# Mutating a minibinder against a dehydrogenase

The target was a dehydrogenase, or possibly one domain of it: MSTDPRVALSVLISCLEEHLSAVAANRGARDASVSAAFLAVADSYEEYEDALYESYAEFLPLTVADEDDDDDPYDPDGLNDGGGN

The starting design was a 93-residue minibinder: GPAELEREARVRRLHAAAAGSLRVGVELALAYRRLLRAGLLSAFERTRYKQVSMFFLNRSSRLYRYARDESGDAEPYERMARVRAATEAILAQ

Predicted starting complex, target first:
């Protein structure tokens, strides 16, 4: 069961605003408030996209949608260095 | 009919977006490994690489799951899951 898309959108917008505010006030890349705001954007984005899909069968275009990529995921063997050589 | 054609088109779009999201997550993990081995990452940067890579891997999983649920074909999801597991092992380093 997903949240109303309008509610989820409002939360995402708030999280984006808080992230920008934290970054603008940042005293360094290690600021805990920036890290917390970063994760809140990620979480609220996921909730909004899920709500959007559940209500409208739609999703967001965060990555390049290329028809040539629809059946070609990475090869798991290619990600290892030969399993420790 | 038209509803079936729309569903088939949506599954294709889901697969494309999921594959793109997987690519970003994997590429970030590979960059993480390369920089980690070179001694070029701070503790903060290691955490950030992991967070962003996992965001894209999680998104890929959701989109492939949507496509599985609509099409009844679990194979793309299962193939992605194997890639994700290998990628997570890289991030755990």
């Amino acid at each position: 069961m997903s949240t109303d898309p309008r509610v989820a959108l409002s939360v995402l917008i708030s999280c984006l605003e808080e992230h920008l505010s934290a970054v603008a006030a940042n005293r360094g890349a290690r600021d805990a408030s920036v890290s917390a705001a970063f994760l809140a954007v990620a979480d609220s984005y996921e909730e909004y996209e899920d709500a959007l899909y559940e209500s409208y069968a739609e999703f967001l275009p965060l990555t390049v949608a290329d028809e040539d990529d629809d059946d070609d995921p990475y090869d798991p063997d290619g990600l290892n260095d030969g399993g420790g050589n | 009919g038209p509803a079936e054609l729309e569903r088939e088109a949506r599954v294709r779009r889901l697969h494309a977006a999921a594959a793109g999201s997987l690519r970003v997550g994997v590429e970030l993990a590979l960059a993480y490994r390369r920089l980690l081995r070179a001694g070029l990452l701070s503790a903060f940067e290691r955490t950030r690489y992991k967070q962003v890579s996992m965001f894209f891997l999680n998104r890929s999983s959701r989109l492939y799951r949507y496509a599985r649920d609509e099409s009844g074909d679990a194979e793309p999801y299962e193939r992605m899951a194997r890639v994700r597991a290998a990628t997570e092992a890289i991030l755990a380093q």

All structures and binding outcomes described here were computed predictions, not measurements.

## 1. Binder position 23

The first mutant changed arginine 23 to lysine in helix 1, and computed binding stayed about level. Arg23 had formed a salt bridge with target Asp69 and lain against target Tyr74. Lysine kept only the ring contact, suggesting that the bridge mattered little. The starting design remained the incumbent, the best so far.

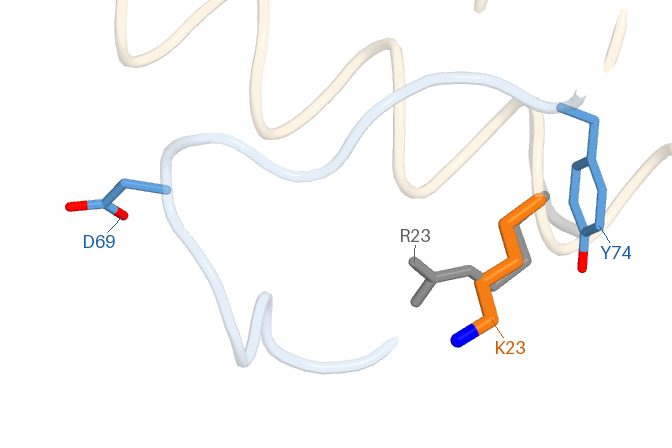
Arginine 23 to lysine near target Asp69 and Tyr74, with the old side chain gray, the new one orange and target residues blue. The close-ups each come from a single predicted structure, whose polar contacts are dashed; the description keeps to bonds found in a majority of the models.

## 2. Binder position 30

Changing leucine 30 to phenylalanine in helix 1 also left computed binding about the same, and the mutation was not kept. Both side chains rested on Leu79 in a target loop, so this spot seemed to accept either an aliphatic or an aromatic hydrophobe.

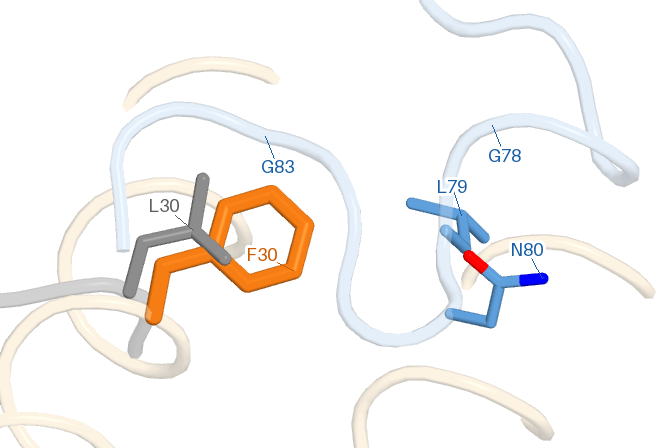
Leucine 30 to phenylalanine beside target Gly78, Leu79, Asn80 and Gly83.

## 3. Binder position 59

With arginine 59 to tyrosine in helix 2, computed binding went down. Arg59 had paired with target Glu49, hydrogen-bonded to target Tyr45 and the Leu60 backbone, and leaned on Leu62. The discarded mutant had no reliable docked position. A rigid, neutral ring probably could not replace a flexible, charged donor serving several partners.

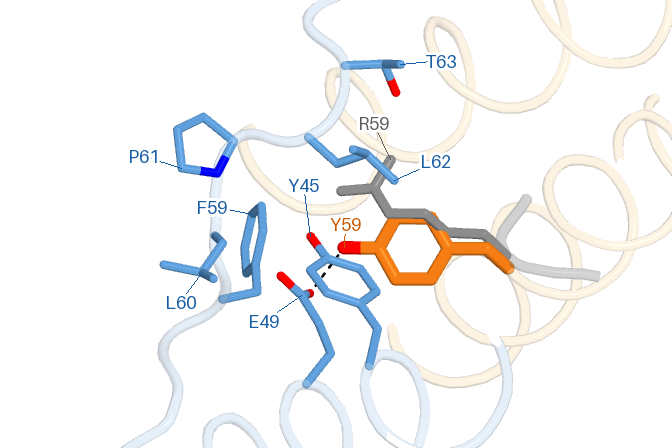
Arginine 59 to tyrosine among target residues including Tyr45, Glu49, Leu60 and Leu62.

## 4. Binder positions 17 and 70

This mutant combined alanine 17 to serine in helix 1 with glutamate 70 to aspartate in helix 2. Computed binding went up, making it the incumbent. Ser17 preserved alanine's contacts with target Phe59 and Thr63 and added a hydrogen bond to the Thr63 backbone. Asp70, like the longer glutamate, hydrogen-bonded to target Tyr53. The new hydroxyl was a plausible contributor, but neither mutation was tested alone.

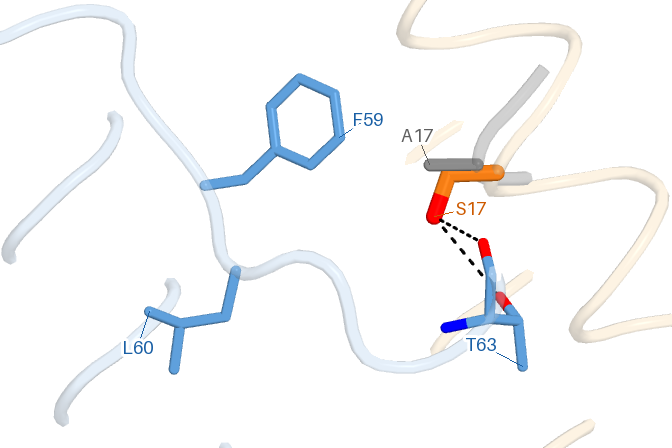
Alanine 17 to serine beside target Phe59, Leu60 and Thr63.

## 5. Binder positions 17 and 31

Serine 17 to alanine, together with alanine 31 to glutamate, both in helix 1, lowered computed binding. The added bond to the target's Thr63 backbone disappeared, and binder Arg62 lost contacts with target Glu46, Glu49 and Asp50. Position 31 had no lasting target contact in either form. This fitted a useful role for Ser17, though Glu31 could have shared the blame. The incumbent stood.

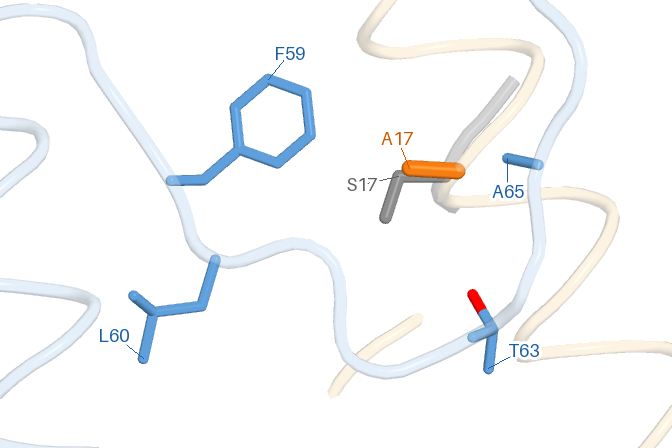
Serine 17 to alanine near target Phe59, Leu60, Thr63 and Ala65.

## 6. Binder position 8

Glutamate 8 to arginine, early in helix 1, made no appreciable difference to computed binding and was dropped. Neither residue engaged the target steadily, which may explain why even a charge reversal was tolerated.

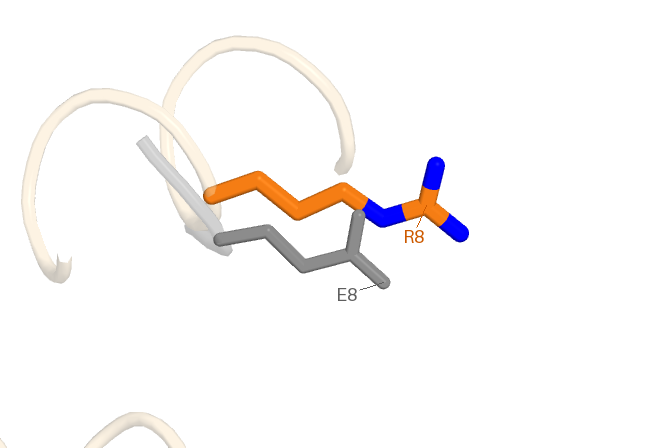
Glutamate 8 to arginine, with no target residue close enough to draw.

## 7. Binder position 27

Computed binding fell when helix 1 was mutated from glutamate 27 to aspartate. Both acids hydrogen-bonded to target Tyr74, so the local contacts did not explain the drop. Farther away, binder Arg62 exchanged its packing on target Glu49 and Asp50 for packing on Glu46. Glu27 was retained.

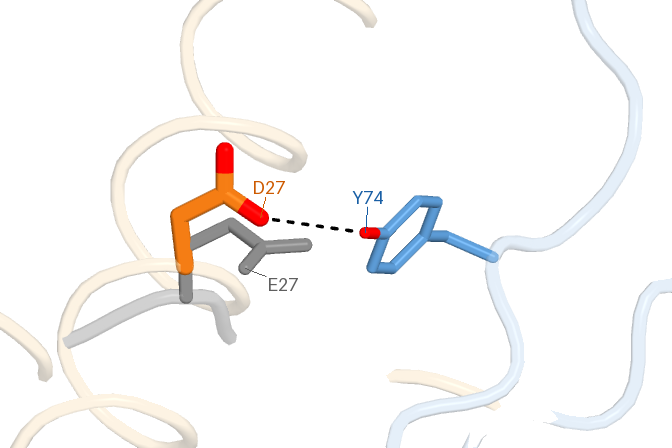
Glutamate 27 to aspartate beside target Tyr74.

## 8. Binder position 24

Valine 24 to lysine in helix 1 sent computed binding sharply down. Valine had only grazed target Thr63, yet the mutant could not be placed on the target with confidence and was rejected. So light a contact offered little explanation, and the target's overall acidity did not make a positive charge welcome here.

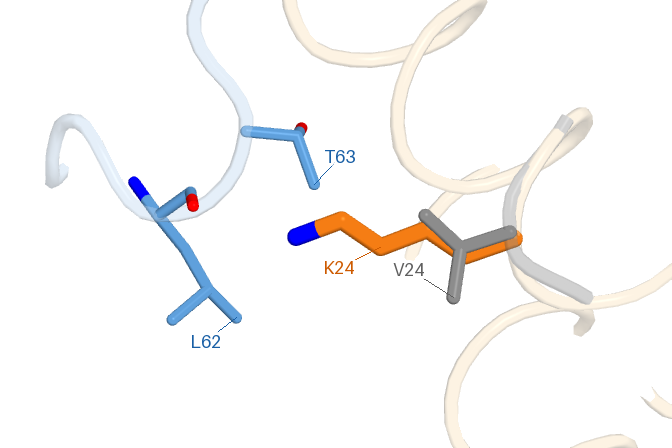
Valine 24 to lysine, laid onto the incumbent's pose near target Leu62 and Thr63.

## 9. Binder position 55

Mutating phenylalanine 55 to histidine in helix 2 caused a large fall in computed binding. Phe55 had nestled among target Ala42, Tyr45, Glu46 and Leu62, whereas the histidine mutant found no dependable binding mode. Its smaller, more polar ring probably suited this largely hydrophobic patch poorly. Phenylalanine stayed.

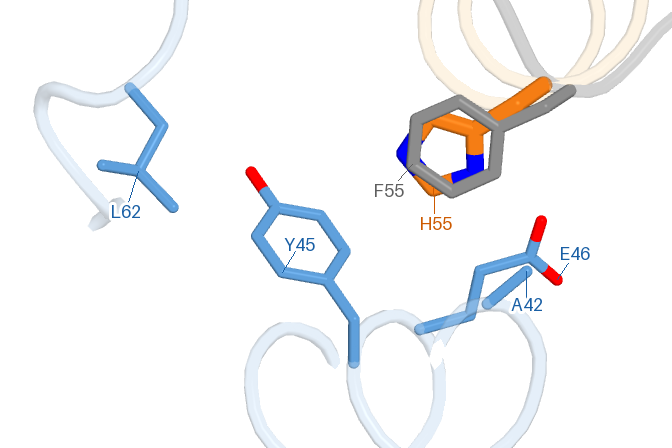
Phenylalanine 55 to histidine among target Ala42, Tyr45, Glu46 and Leu62.

## 10. Binder positions 62 and 89

Arginine 62 to serine in helix 2 came with alanine 89 to valine in helix 3, and computed binding went down. Arg62 had made salt bridges with target Glu46 and Glu49 and lain against Asp50, while serine merely brushed Glu46 and Asp50. Position 89 had no stable target contact before or after. The lost charge pairing was the likelier cause, although it was not isolated. Both mutations were dropped.

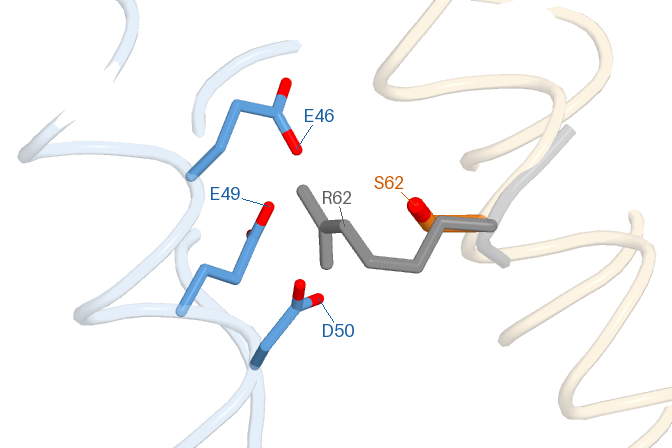
Arginine 62 to serine facing target Glu46, Glu49 and Asp50.

## 11. Binder position 62

Arginine 62 to aspartate drove computed binding far down. The rejected mutant had no trustworthy pose. Serine had simply removed the positive charge, but aspartate put a negative one opposite target Glu46, Glu49 and Asp50. Repulsion would account for the steeper decline.

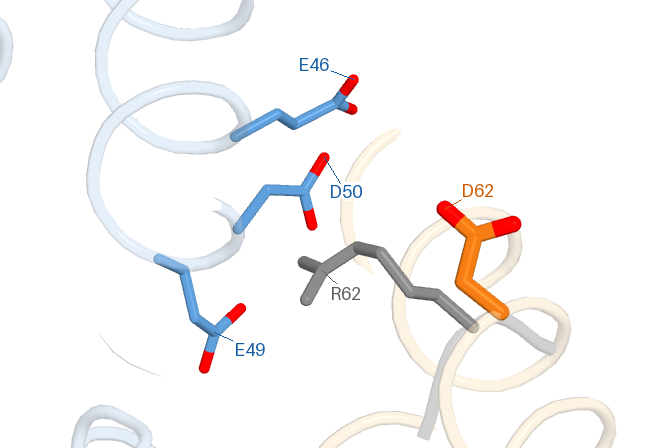
Arginine 62 to aspartate facing target Glu46, Glu49 and Asp50.

## 12. Binder positions 27 and 64

Pairing glutamate 27 to aspartate with tyrosine 64 to phenylalanine, in helix 2, reduced computed binding. This time Asp27 lost the hydrogen bond to target Tyr74, and Phe64 gave up tyrosine's faint contact with target Pro73. Since Asp27 had already lowered computed binding alone, Phe64 could not be judged separately. Neither was kept.

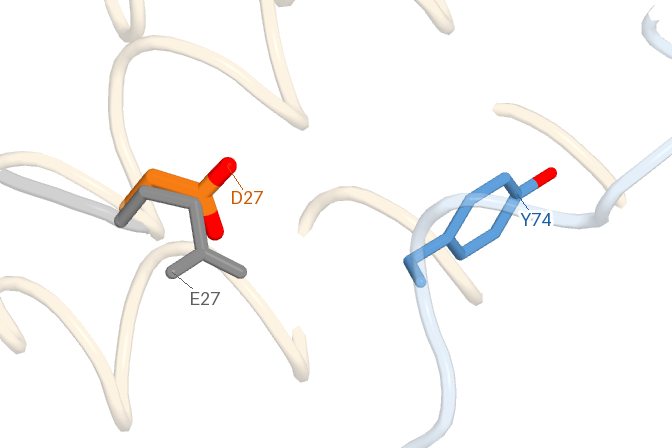
Glutamate 27 to aspartate near target Tyr74, in the double mutant.

## 13. Binder position 24

Valine 24 to glutamate raised computed binding, and this mutant became the incumbent. Like valine, Glu24 only skimmed target Thr63. Elsewhere, binder Gln51 gained a hydrogen bond to the target's Ser35 backbone and left Leu39, while binder Ser21 lost its backbone bond to Thr63. Set beside lysine, the result suggested a preference for negative charge here, though no direct contact accounted for it.

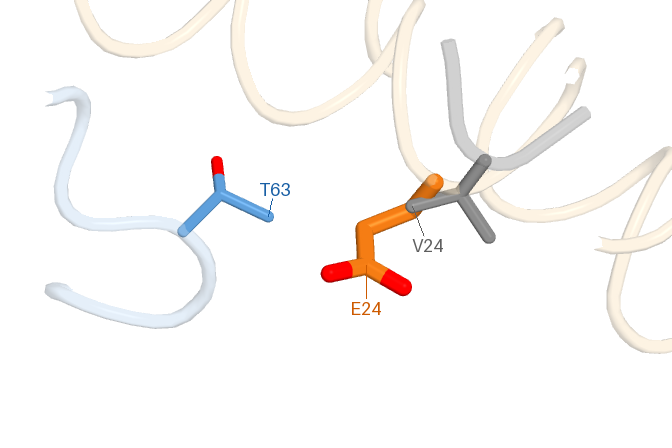
Valine 24 to glutamate near target Thr63.

## 14. Binder position 16

After alanine 16 to leucine in helix 1, computed binding dropped steeply. Alanine had sat just within reach of target Ala65, and the leucine mutant yielded no convincing complex. There may have been room for only a small side chain, so Ala16 stayed.

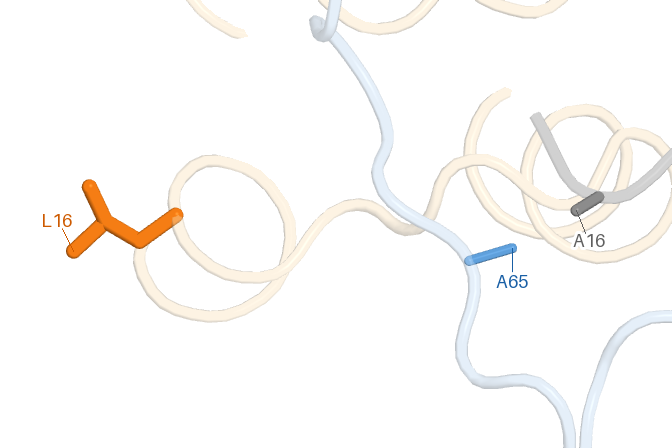
Alanine 16 to leucine, laid onto the incumbent's pose near target Ala65.

## 15. Binder positions 13 and 66

Arginine 13 to tryptophan in helix 1, with tyrosine 66 to phenylalanine in helix 2, took computed binding far below the incumbent's. Arg13 by then touched target Phe59 only lightly, while Tyr66 hydrogen-bonded to target Asp50 and rested against Tyr53. The mutant's placement was uncertain, and it was discarded. The missing hydroxyl, the added bulk or the lost charge could each have contributed.

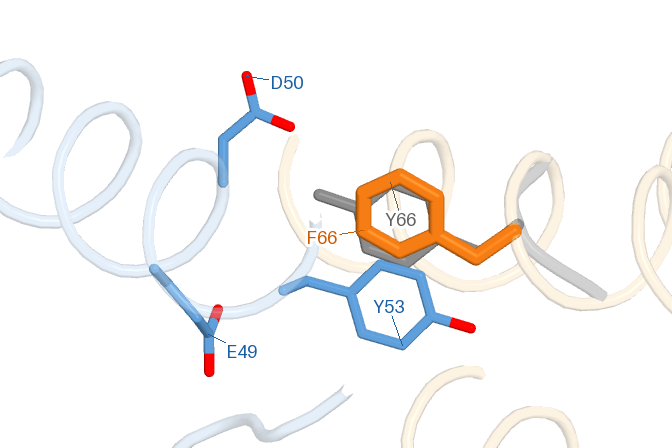
Tyrosine 66 to phenylalanine, laid onto the incumbent's pose near target Glu49, Asp50 and Tyr53.

## 16. Binder positions 13 and 48

The mutations arginine 13 to valine and arginine 48 to glutamine, the latter in helix 2, together cut computed binding heavily. Arg48 had lain against target Phe38, and Arg13 at the edge of target Phe59. No credible pose emerged, and the incumbent held. Removing positive charges opposite an acidic target may have hurt, but neither position could be singled out.

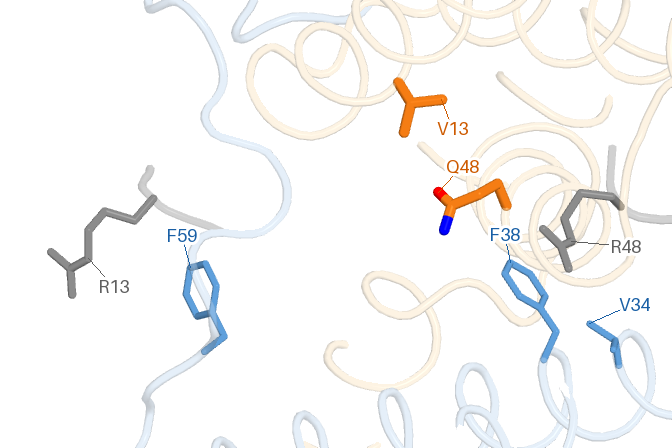
Arginine 48 to glutamine and arginine 13 to valine, laid onto the incumbent's pose near target Val34, Phe38 and Phe59.

## 17. Binder position 28

Computed binding went up with leucine 28 to asparagine in helix 1, giving a new incumbent. Neither side chain made sustained contact with the target. Binder Ser21 regained its backbone hydrogen bond to target Thr63, while binder Arg33 lost a salt bridge with target Asp81. The benefit was presumably indirect, perhaps a small shift in how the helix sat.

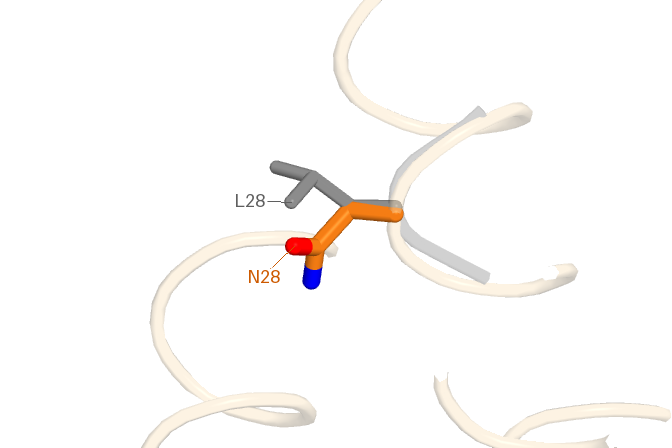
Leucine 28 to asparagine, with no target residue near enough to show.

## 18. Binder position 37

Arginine 37 to tyrosine in helix 1 left computed binding essentially unchanged and was not adopted. Arg37 had paired with target Asp81 in the starting design but now only grazed Gly82, and tyrosine made no steady contact. There seemed to be little to lose at this edge.

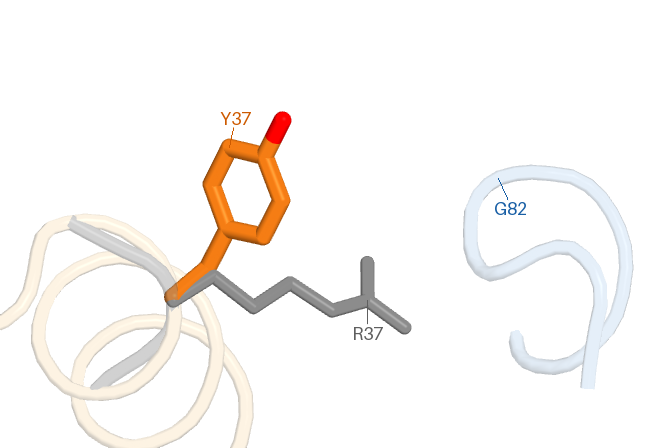
Arginine 37 to tyrosine near target Gly82.

## 19. Binder position 15

With histidine 15 to arginine in helix 1, computed binding held about steady, as did the incumbent. Neither residue touched the target consistently, so the added charge apparently found no partner.

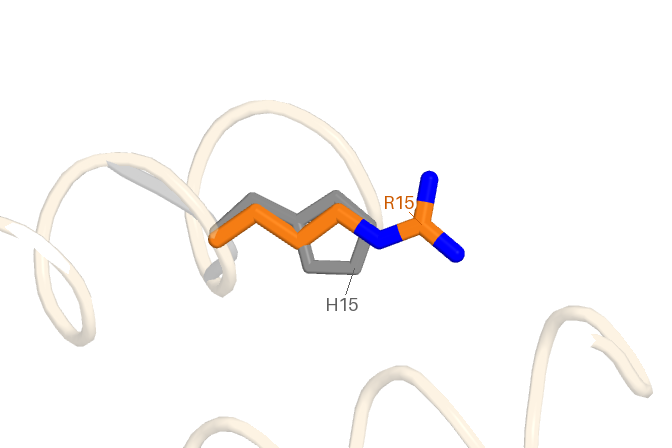
Histidine 15 to arginine, with no target residue in drawing range.

## What this target wants from a binder

The best design was mutant 17, whose computed binding was far above the start's and whose interface was confidently predicted. It carried alanine 17 to serine, valine 24 to glutamate, leucine 28 to asparagine and glutamate 70 to aspartate.

Its sequence was: GPAELEREARVRRLHASAAGSLREGVENALAYRRLLRAGLLSAFERTRYKQVSMFFLNRSSRLYRYARDDSGDAEPYERMARVRAATEAILAQ

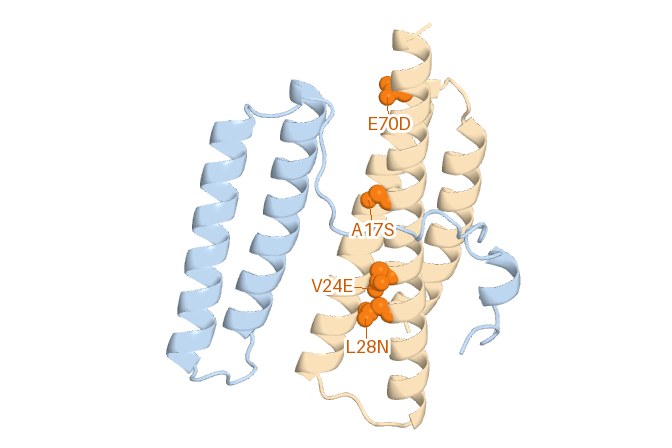
The final complex, with the target pale blue, the binder pale orange and side chains that differ from the start as orange spheres.

On binder helix 2, the predictions favored a hydrophobic ring at 55 against target Ala42, Tyr45 and Leu62, and arginines at 59 and 62 facing the acidic patch of Glu46, Glu49 and Asp50. Binder Arg48 on target Phe38, and binder Tyr66 and Asp70 near target Tyr53, extended this face, though their individual worth was not established.

On helix 1, the predictions favored small residues at 16 and 17, with serine at 17 able to hydrogen-bond to target Thr63, and glutamate at 27 reaching target Tyr74. Either leucine or phenylalanine served at 30 against target Leu79, which binder Val26 and helix 3's Ala86 also covered. Glu24 and Asn28 were favored for reasons the contacts left unclear.

The predictions argued against histidine at 55, tyrosine at 59, an acid at 62, bulk at 16, lysine at 24, aspartate at 27, and the paired mutations that removed Arg13. Positive charge appeared useful where it met specific target acids, while adding it at 8 or 15 brought no computed gain.